A histidine near the start of a helix lay at the center of the site on the target, an HMA domain-containing protein from Actinomycetota. Both chains of the binder, an antibody Fv, closed around it.

Target sequence: MATSTYTVTGMTCGHCVASVRQEIGKIDGVTSVDVDLASGRVQVESAAPLAAADVAAAVDEAGYQVAS

Starting design: VH: QVQLVESGGGVVRPGRSLRLSCAASGFTSRNGSDNWVRQAPGKGLEWVAYILGGDDNIYYRDSVKGRFTISRDDSKNTLYLQMNSLRTEDTAVYYCARDYLGEDVPPSELLVEVVWGLGTTVTVSS VL: DIVMTQSPLSLSVTPGEPASISCRSSQSVHRGKRYNMLDWYLQKPGHSPQLLIYLASNRESGVPDRFSGSGSGTEYTLKISRVEAEDVGVYYCMQLFQPPYTFGQGTKLEIK

The predicted pose of the binder on its target:
Amino acid sequence: MATSTYTVTGMTCGHCVASVRQEIGKIDGVTSVDVDLASGRVQVESAAPLAAADVAAAVDEAGYQVAS
Amino acid sequence: QVQLVESGGGVVRPGRSLRLSCAASGFTSRNGSDNWVRQAPGKGLEWVAYILGGDDNIYYRDSVKGRFTISRDDSKNTLYLQMNSLRTEDTAVYYCARDYLGEDVPPSELLVEVVWGLGTTVTVSS
Amino acid sequence: DIVMTQSPLSLSVTPGEPASISCRSSQSVHRGKRYNMLDWYLQKPGHSPQLLIYLASNRESGVPDRFSGSGSGTEYTLKISRVEAEDVGVYYCMQLFQPPYTFGQGTKLEIK
């Protein structure tokens, strides 16, 4: 089990949170995605460590960006 | 059970002020935006403003900017709309609404919920 | 501001018949690869609005499957496969792609 944290920019509503959560949740091995809309913080739990590039691509699929 | 209840509407003359409140209860998630939406008599819906997270994430429609102030008191679970310099064009039923992520679904699923209050009536007339 | 234009503005439908409402946006409300930032609401007489369809095509919990949404970019459609008496009210599309969020003018649905 691994936990990783990202900051996602551009989310303004519950719809935005839902789309980001869905795309990250499609990554193989992800078991939990917790989004804090106000701060943009996203905490991901997974069976094994995730590649940061895979999370960035998922966020991009939803139409948002991971901040460095 | 989630609920939003507005209060503070009334009848006032142009140029006066009113403060609307929206009390929230039953919410377990704070992942959403709080909105004010209004509906003039016999007309359609018009979005007024939202607040997200805190004072830094606020947007107003142009026609109310500078006159209306949206705010939130998290300790009371209450959303406010301070309406100054009221005009006859501001006459409407005012709704609060919250959109938020639905709970208890797998991370790969999509669930969005939107809850509306019952509305409070503001009448601005000479 | 993104202008949302609904058509028709009024519908009179025989019970059991289908209905279709269109919503056109003045610019694309599509975000990312597949997310259309458009909701459909129903306001029944004397009530607050209620969400029917979110992100163009997803039914809200408790909404009958005779309601469906489709479209992308600038053109969106709400369909009711068999209209029932409880479907009476005013239907609104709303974009939430960018503030200020905007509604269409509304489409009043009545039973013949």

All structures and effects described here were computed predictions, not measurements. Numbering is sequential along each chain; binder residues are marked heavy or light, and unmarked residues belong to the target. At the start, His15 donated or accepted a hydrogen bond with light Asp39 and lay against heavy Asp99, heavy Val112, light Leu55 and light Leu96.

Heavy N57R left predicted binding about unchanged relative to the starting design, which remained the current lead. The asparagine had only grazed Ala38, whereas the longer arginine hydrogen-bonded to the backbones of Met11 and Ala38, without evident benefit.

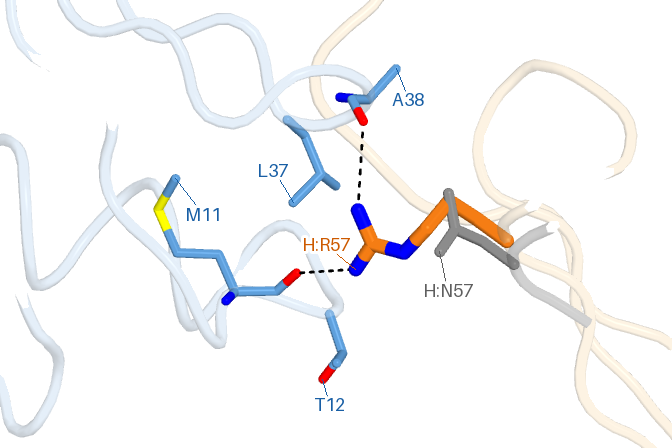
Heavy N57R beside Met11, Thr12, Leu37 and Ala38, with the old side chain gray, the new one orange and target residues blue. In every panel, a dashed line is a polar contact in that particular model; the discussion ignores those that don't recur across predictions.

Heavy S33D and G53E with light Y35F seemed to hurt modelled binding. Light Phe35 kept the ring's packing on Ser19, Glu23 and Ala62 but, lacking a hydroxyl, lost the hydrogen bonds to Gln22 and Glu23. Heavy Asp33 settled against Cys13, and heavy Glu53 brought negative charge near Asp36. Either the lost bonds or repulsion could have contributed.

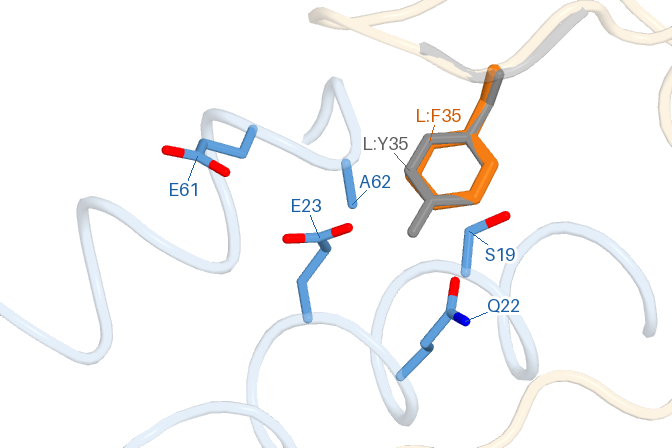
Light Y35F with Ser19, Gln22, Glu23 and Ala62.

The complex bearing heavy G32V and L110Y with light R31D was predicted to be far looser than with the current lead. Heavy Leu110 had rested on Ala18 and Gln22, light Arg31 on Gly63 and Tyr64, and heavy Gly32 near Gly14 and Leu37. The mutant could not be placed reliably, so its contacts offered no explanation.

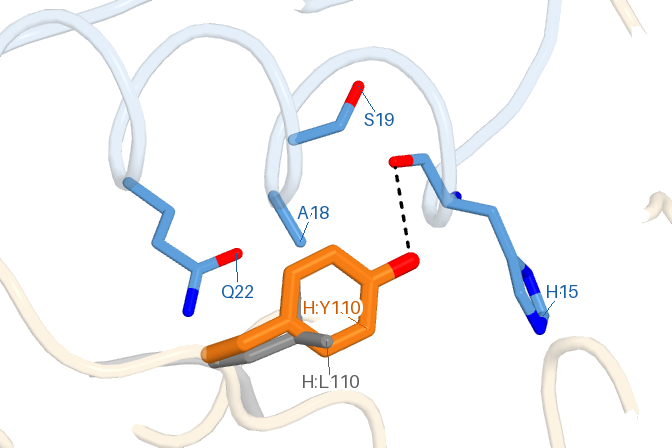
Heavy L110Y with His15, Ala18, Ser19 and Gln22.

Heavy N31D, Y50L and S108D left computed binding essentially unchanged. Heavy Asp31 gave up the asparagine's hydrogen bonds to the Val35 and Leu37 backbones, while heavy position 50 still only brushed Thr12. Heavy Asp108 kept its backbone bond to Gln22 and extended its packing from Lys26 to include Gly25.

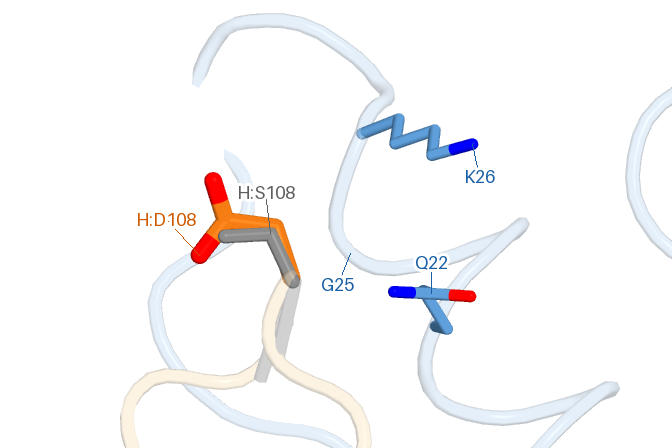
Heavy S108D with Gln22, Gly25 and Lys26.

Heavy Y100W, V105T and P106D seemed not to matter for predicted binding. A marginal contact with Gly14 disappeared, as did the backbone hydrogen bonds from heavy positions 105 and 106 to Arg21, suggesting that these bonds were dispensable.

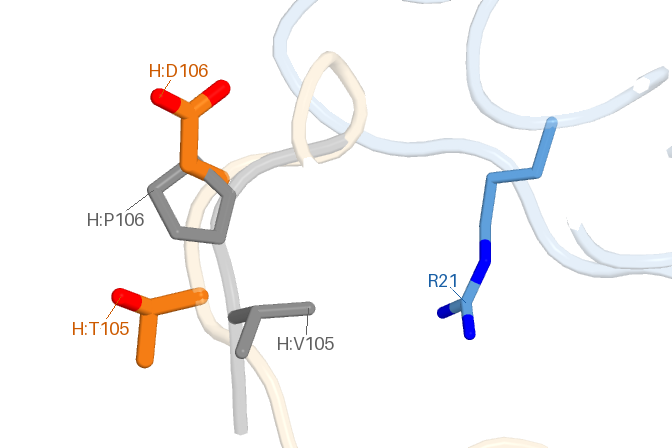
Heavy V105T and P106D with Arg21.

The complex bearing heavy N31R, N57R and L111I was predicted to be tighter, and this mutant became the current lead. Heavy Arg57 bonded to the backbones of Met11, Leu37 and Ala38, heavy Arg31 lost the bonds to Val35 and Leu37, and heavy position 111 stayed at the fringe near Ala18. Since heavy N57R alone had been neutral, the contacts did not readily explain the gain.

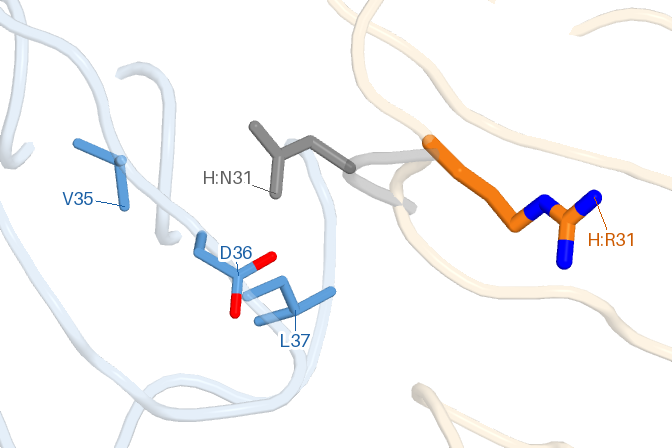
Heavy N31R with Val35, Asp36 and Leu37.

Heavy L101A improved predicted binding relative to the current lead and was carried forward. Alanine retained the leucine's packing on Val17 and Ala18. A backbone bond to Arg21 shifted from heavy Val105 to heavy Gly102, and heavy Pro107 regained contact with Gly25, although light Arg31 lost a bond to Tyr64. The smaller side chain may have let CDR-H3 settle more comfortably against the helix.

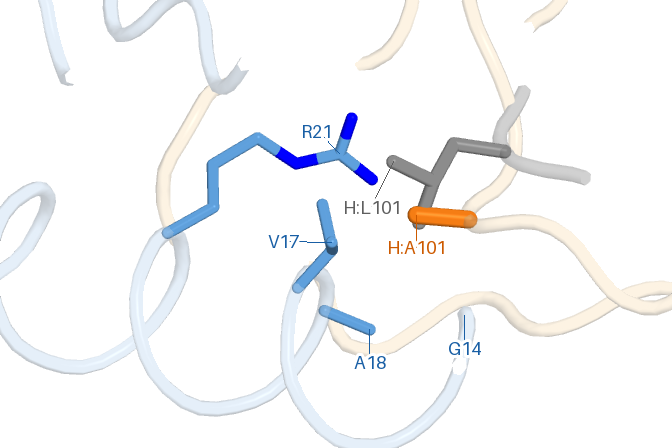
Heavy L101A with Gly14, Val17, Ala18 and Arg21.

Heavy R31N and I111L with light P99F appeared to make little difference to modelled binding and were not retained. Heavy Asn31 recovered its bonds to the Val35 and Leu37 backbones, light Phe99 just reached Thr12, and heavy position 111 remained peripheral. Heavy Arg57 lost its bonds to Leu37 and Ala38, perhaps offsetting the gains.

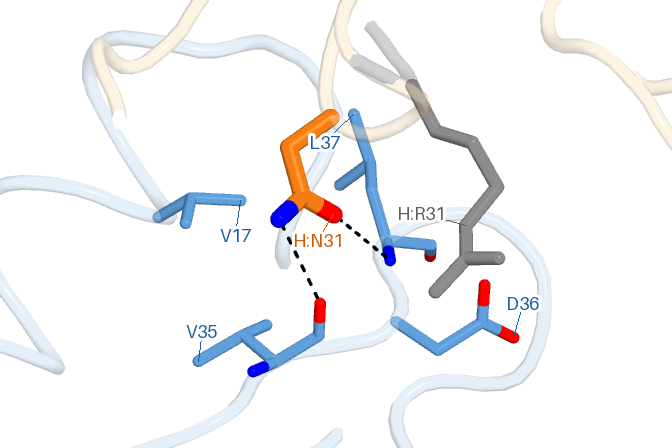
Heavy R31N with Val17, Val35, Asp36 and Leu37.

With heavy S33P and P107G and light L96D, the complex was expected to be far looser. Heavy Gly107 lost the proline's packing on Gly25, Thr31 and Val33, while heavy position 33 remained marginal. Light Asp96 traded nonpolar contact with His15 for a hydrogen bond and lay against Cys13 and Cys16. A more flexible loop and a buried charge were both plausible costs.

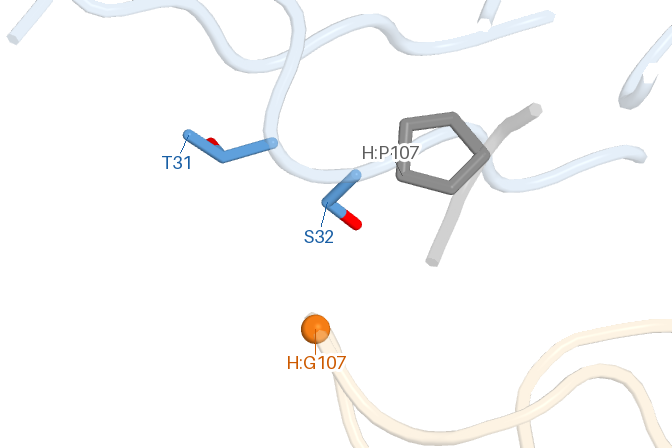
Heavy P107G with Thr31 and Ser32, the old binder superimposed on the new pose.

Heavy G102N with light Y35I and L96F greatly weakened predicted binding. Light Ile35 still met Ser19 and Ala62 but lost the tyrosine's interactions with Gln22 and Glu23. Heavy Asn102 lacked the glycine's backbone bond to Arg21, while light Phe96 stayed against His15. The loss of polar contacts along the helix may have been responsible.

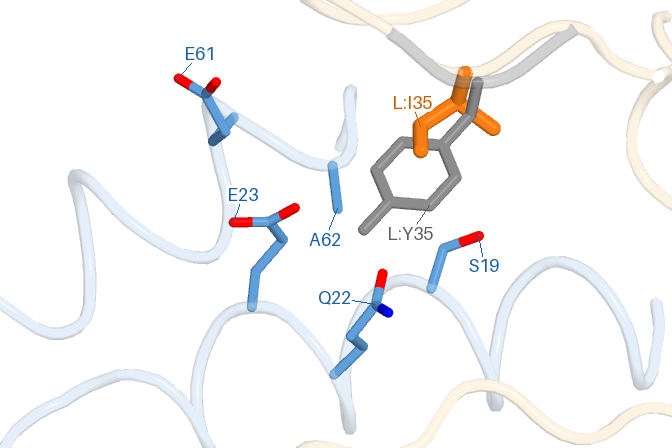
Light Y35I with Ser19, Gln22, Glu23 and Ala62.

Heavy G53W and D99N with light R31D seemed to hurt computed binding severely. Light Asp31 lost the arginine's packing on Gly63 and Tyr64, and nearby light Lys33 lost its backbone bond to Glu61. Heavy Asn99 kept the bond to Gly14 and added one to His15, but no longer lay against Cys13. Heavy position 53 still only skimmed Ala38. No single replacement could be blamed.

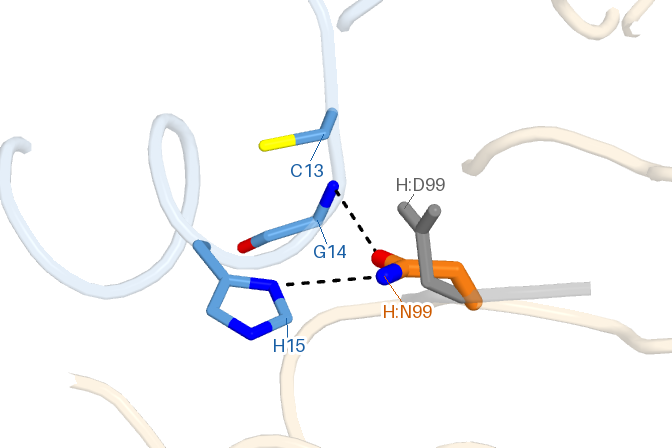
Heavy D99N with Cys13, Gly14 and His15.

The complex bearing heavy A101Y and V114S with light Y35N was modelled as far looser. Heavy Tyr101 added packing on Arg21 and a bond to the Val35 backbone, while heavy Ser114 lost a faint contact with His15. Light Asn35 offered only a bond to the Ala62 backbone in place of the tyrosine's network. That loss, or renewed bulk at heavy position 101, may have outweighed the added contacts.

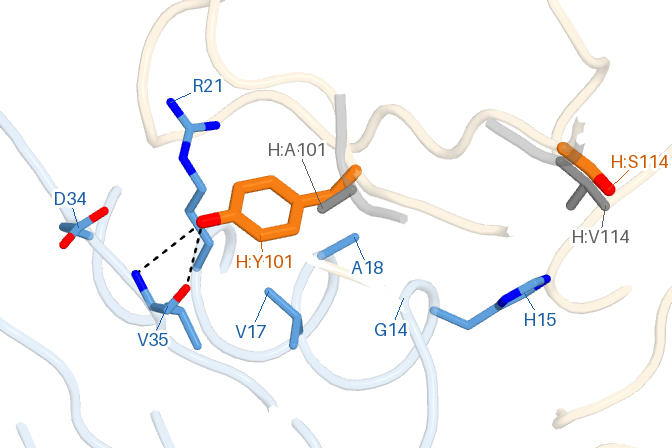
Heavy A101Y and V114S with His15, Val17, Ala18, Arg21 and Val35.

Heavy R31N with light H30L and P99F improved predicted binding, and this mutant became the current lead. Where heavy Arg31 had grazed Asp36, asparagine fitted against Val17 and Leu37 and bonded to the Val35 and Leu37 backbones. Neighboring heavy Arg30 gained a salt bridge with Asp36. Light Phe99, unlike proline, covered Thr12, although light Tyr101 lost its bonds there. Light position 30 made no steady contact before or after, so it was unclear why this combination fared better than the similar one containing heavy I111L.

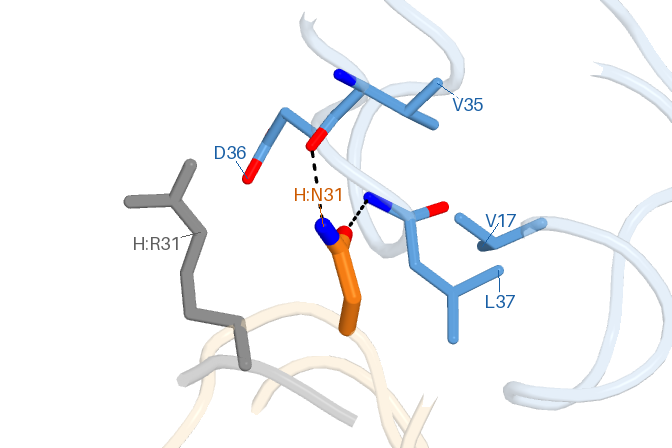
Heavy R31N beside Val17, Val35, Asp36 and Leu37.

Heavy R30T, N31G and L52Q seemed not to affect modelled binding, and the current lead stood. The mutant lost the salt bridges to Asp34 and Asp36, the bonds from heavy positions 30 and 31 to the target backbone, and the leucine's packing on Thr12 and Ala38. Modest new packing on Ala18 and Thr31 did not clearly explain this tolerance.

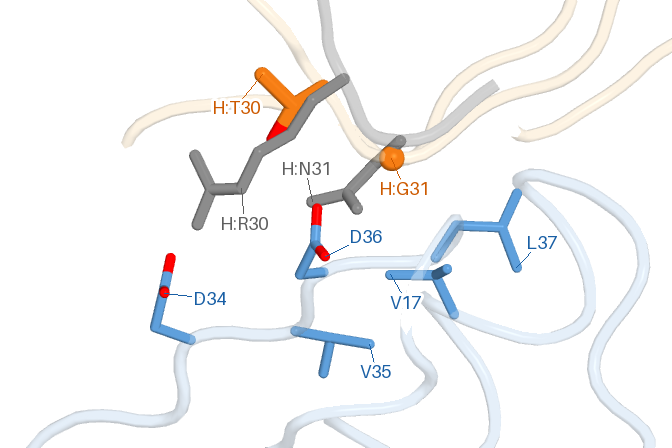
Heavy N31G and R30T with Val17, Asp34, Val35, Asp36 and Leu37.

With heavy Y100F and I111D and light R34S, the complex was predicted to be about as tight as with the current lead, which was kept. Both heavy positions had been peripheral. Light Ser34 lost the arginine's salt bridges to Glu23 and Glu61 but also removed a positive charge near Lys26, which may have compensated.

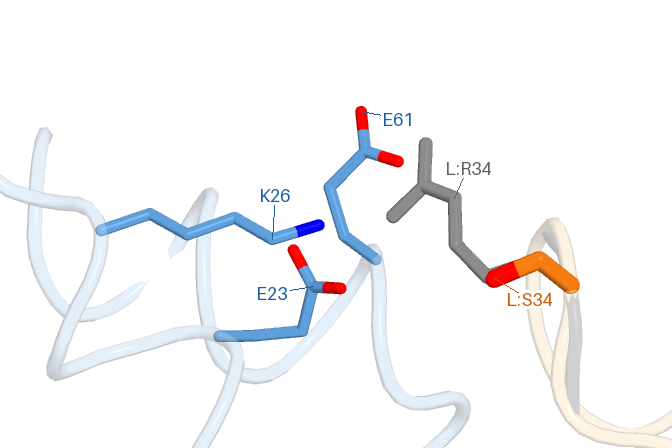
Light R34S with Glu23, Lys26 and Glu61.

Heavy D99N and L110G with light D39L greatly weakened computed binding. Light Leu39 still touched His15 but could not hydrogen-bond to it, and heavy Gly110 lost the leucine's packing on Ala18 and Gln22. Heavy Asn99 again exchanged contact with Cys13 for a bond to His15. Removing both carboxylates near the histidine may have been costly, as may uncovering the helix.

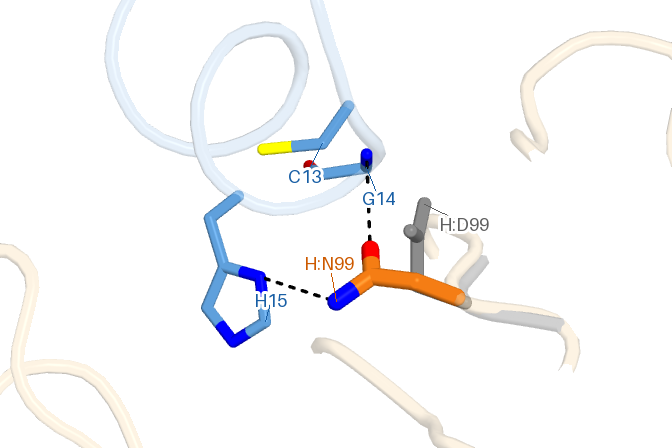
Heavy D99N beside Cys13, Gly14 and His15.

The best design overall was the mutant that added heavy R31N with light H30L and P99F. It differed from the start by heavy N57R, L101A and L111I and light H30L and P99F. Its predicted binding was far better than that of the start, and its interface was modelled with confidence.

Best design: VH: QVQLVESGGGVVRPGRSLRLSCAASGFTSRNGSDNWVRQAPGKGLEWVAYILGGDDRIYYRDSVKGRFTISRDDSKNTLYLQMNSLRTEDTAVYYCARDYAGEDVPPSELIVEVVWGLGTTVTVSS VL: DIVMTQSPLSLSVTPGEPASISCRSSQSVLRGKRYNMLDWYLQKPGHSPQLLIYLASNRESGVPDRFSGSGSGTEYTLKISRVEAEDVGVYYCMQLFQFPYTFGQGTKLEIK

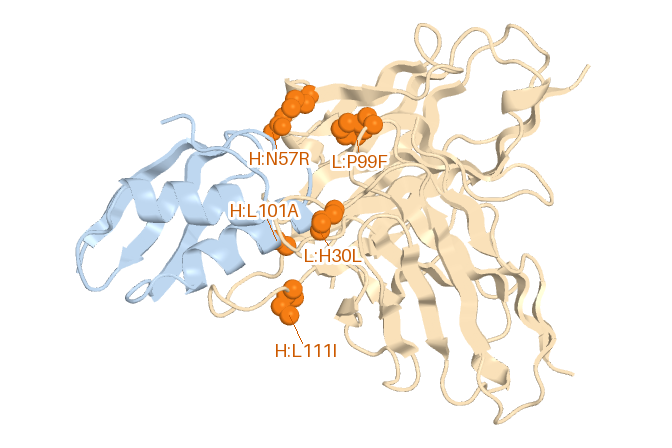
The whole final complex, with the target pale blue, the binder pale orange and side chains that differ from the start as orange spheres.

Taken together, the predictions favored enclosing His15 and the adjacent Cys13 and Gly14 with aspartates at light 39 and heavy 99 and nonpolar side chains such as light Leu96. Along the helix they favored a small residue at heavy 101, the only benefit isolated by a single replacement. They also favored keeping heavy Gly102, Pro107 and Leu110, light Tyr35 for its ring and hydroxyl, and light Arg31 against Gly63 and Tyr64, although this evidence came from combined replacements. Heavy Asn31 and Arg57 supplied hydrogen bonds to exposed target backbone and light Phe99 covered Thr12, but these accompanied gains only in certain combinations.

The salt bridges of heavy Arg30 and light Arg34 appeared expendable. The predictions disfavored combinations that altered the charges around His15, replaced light Tyr35, put an acid at light 31, or reduced heavy Pro107 or Leu110 to glycine.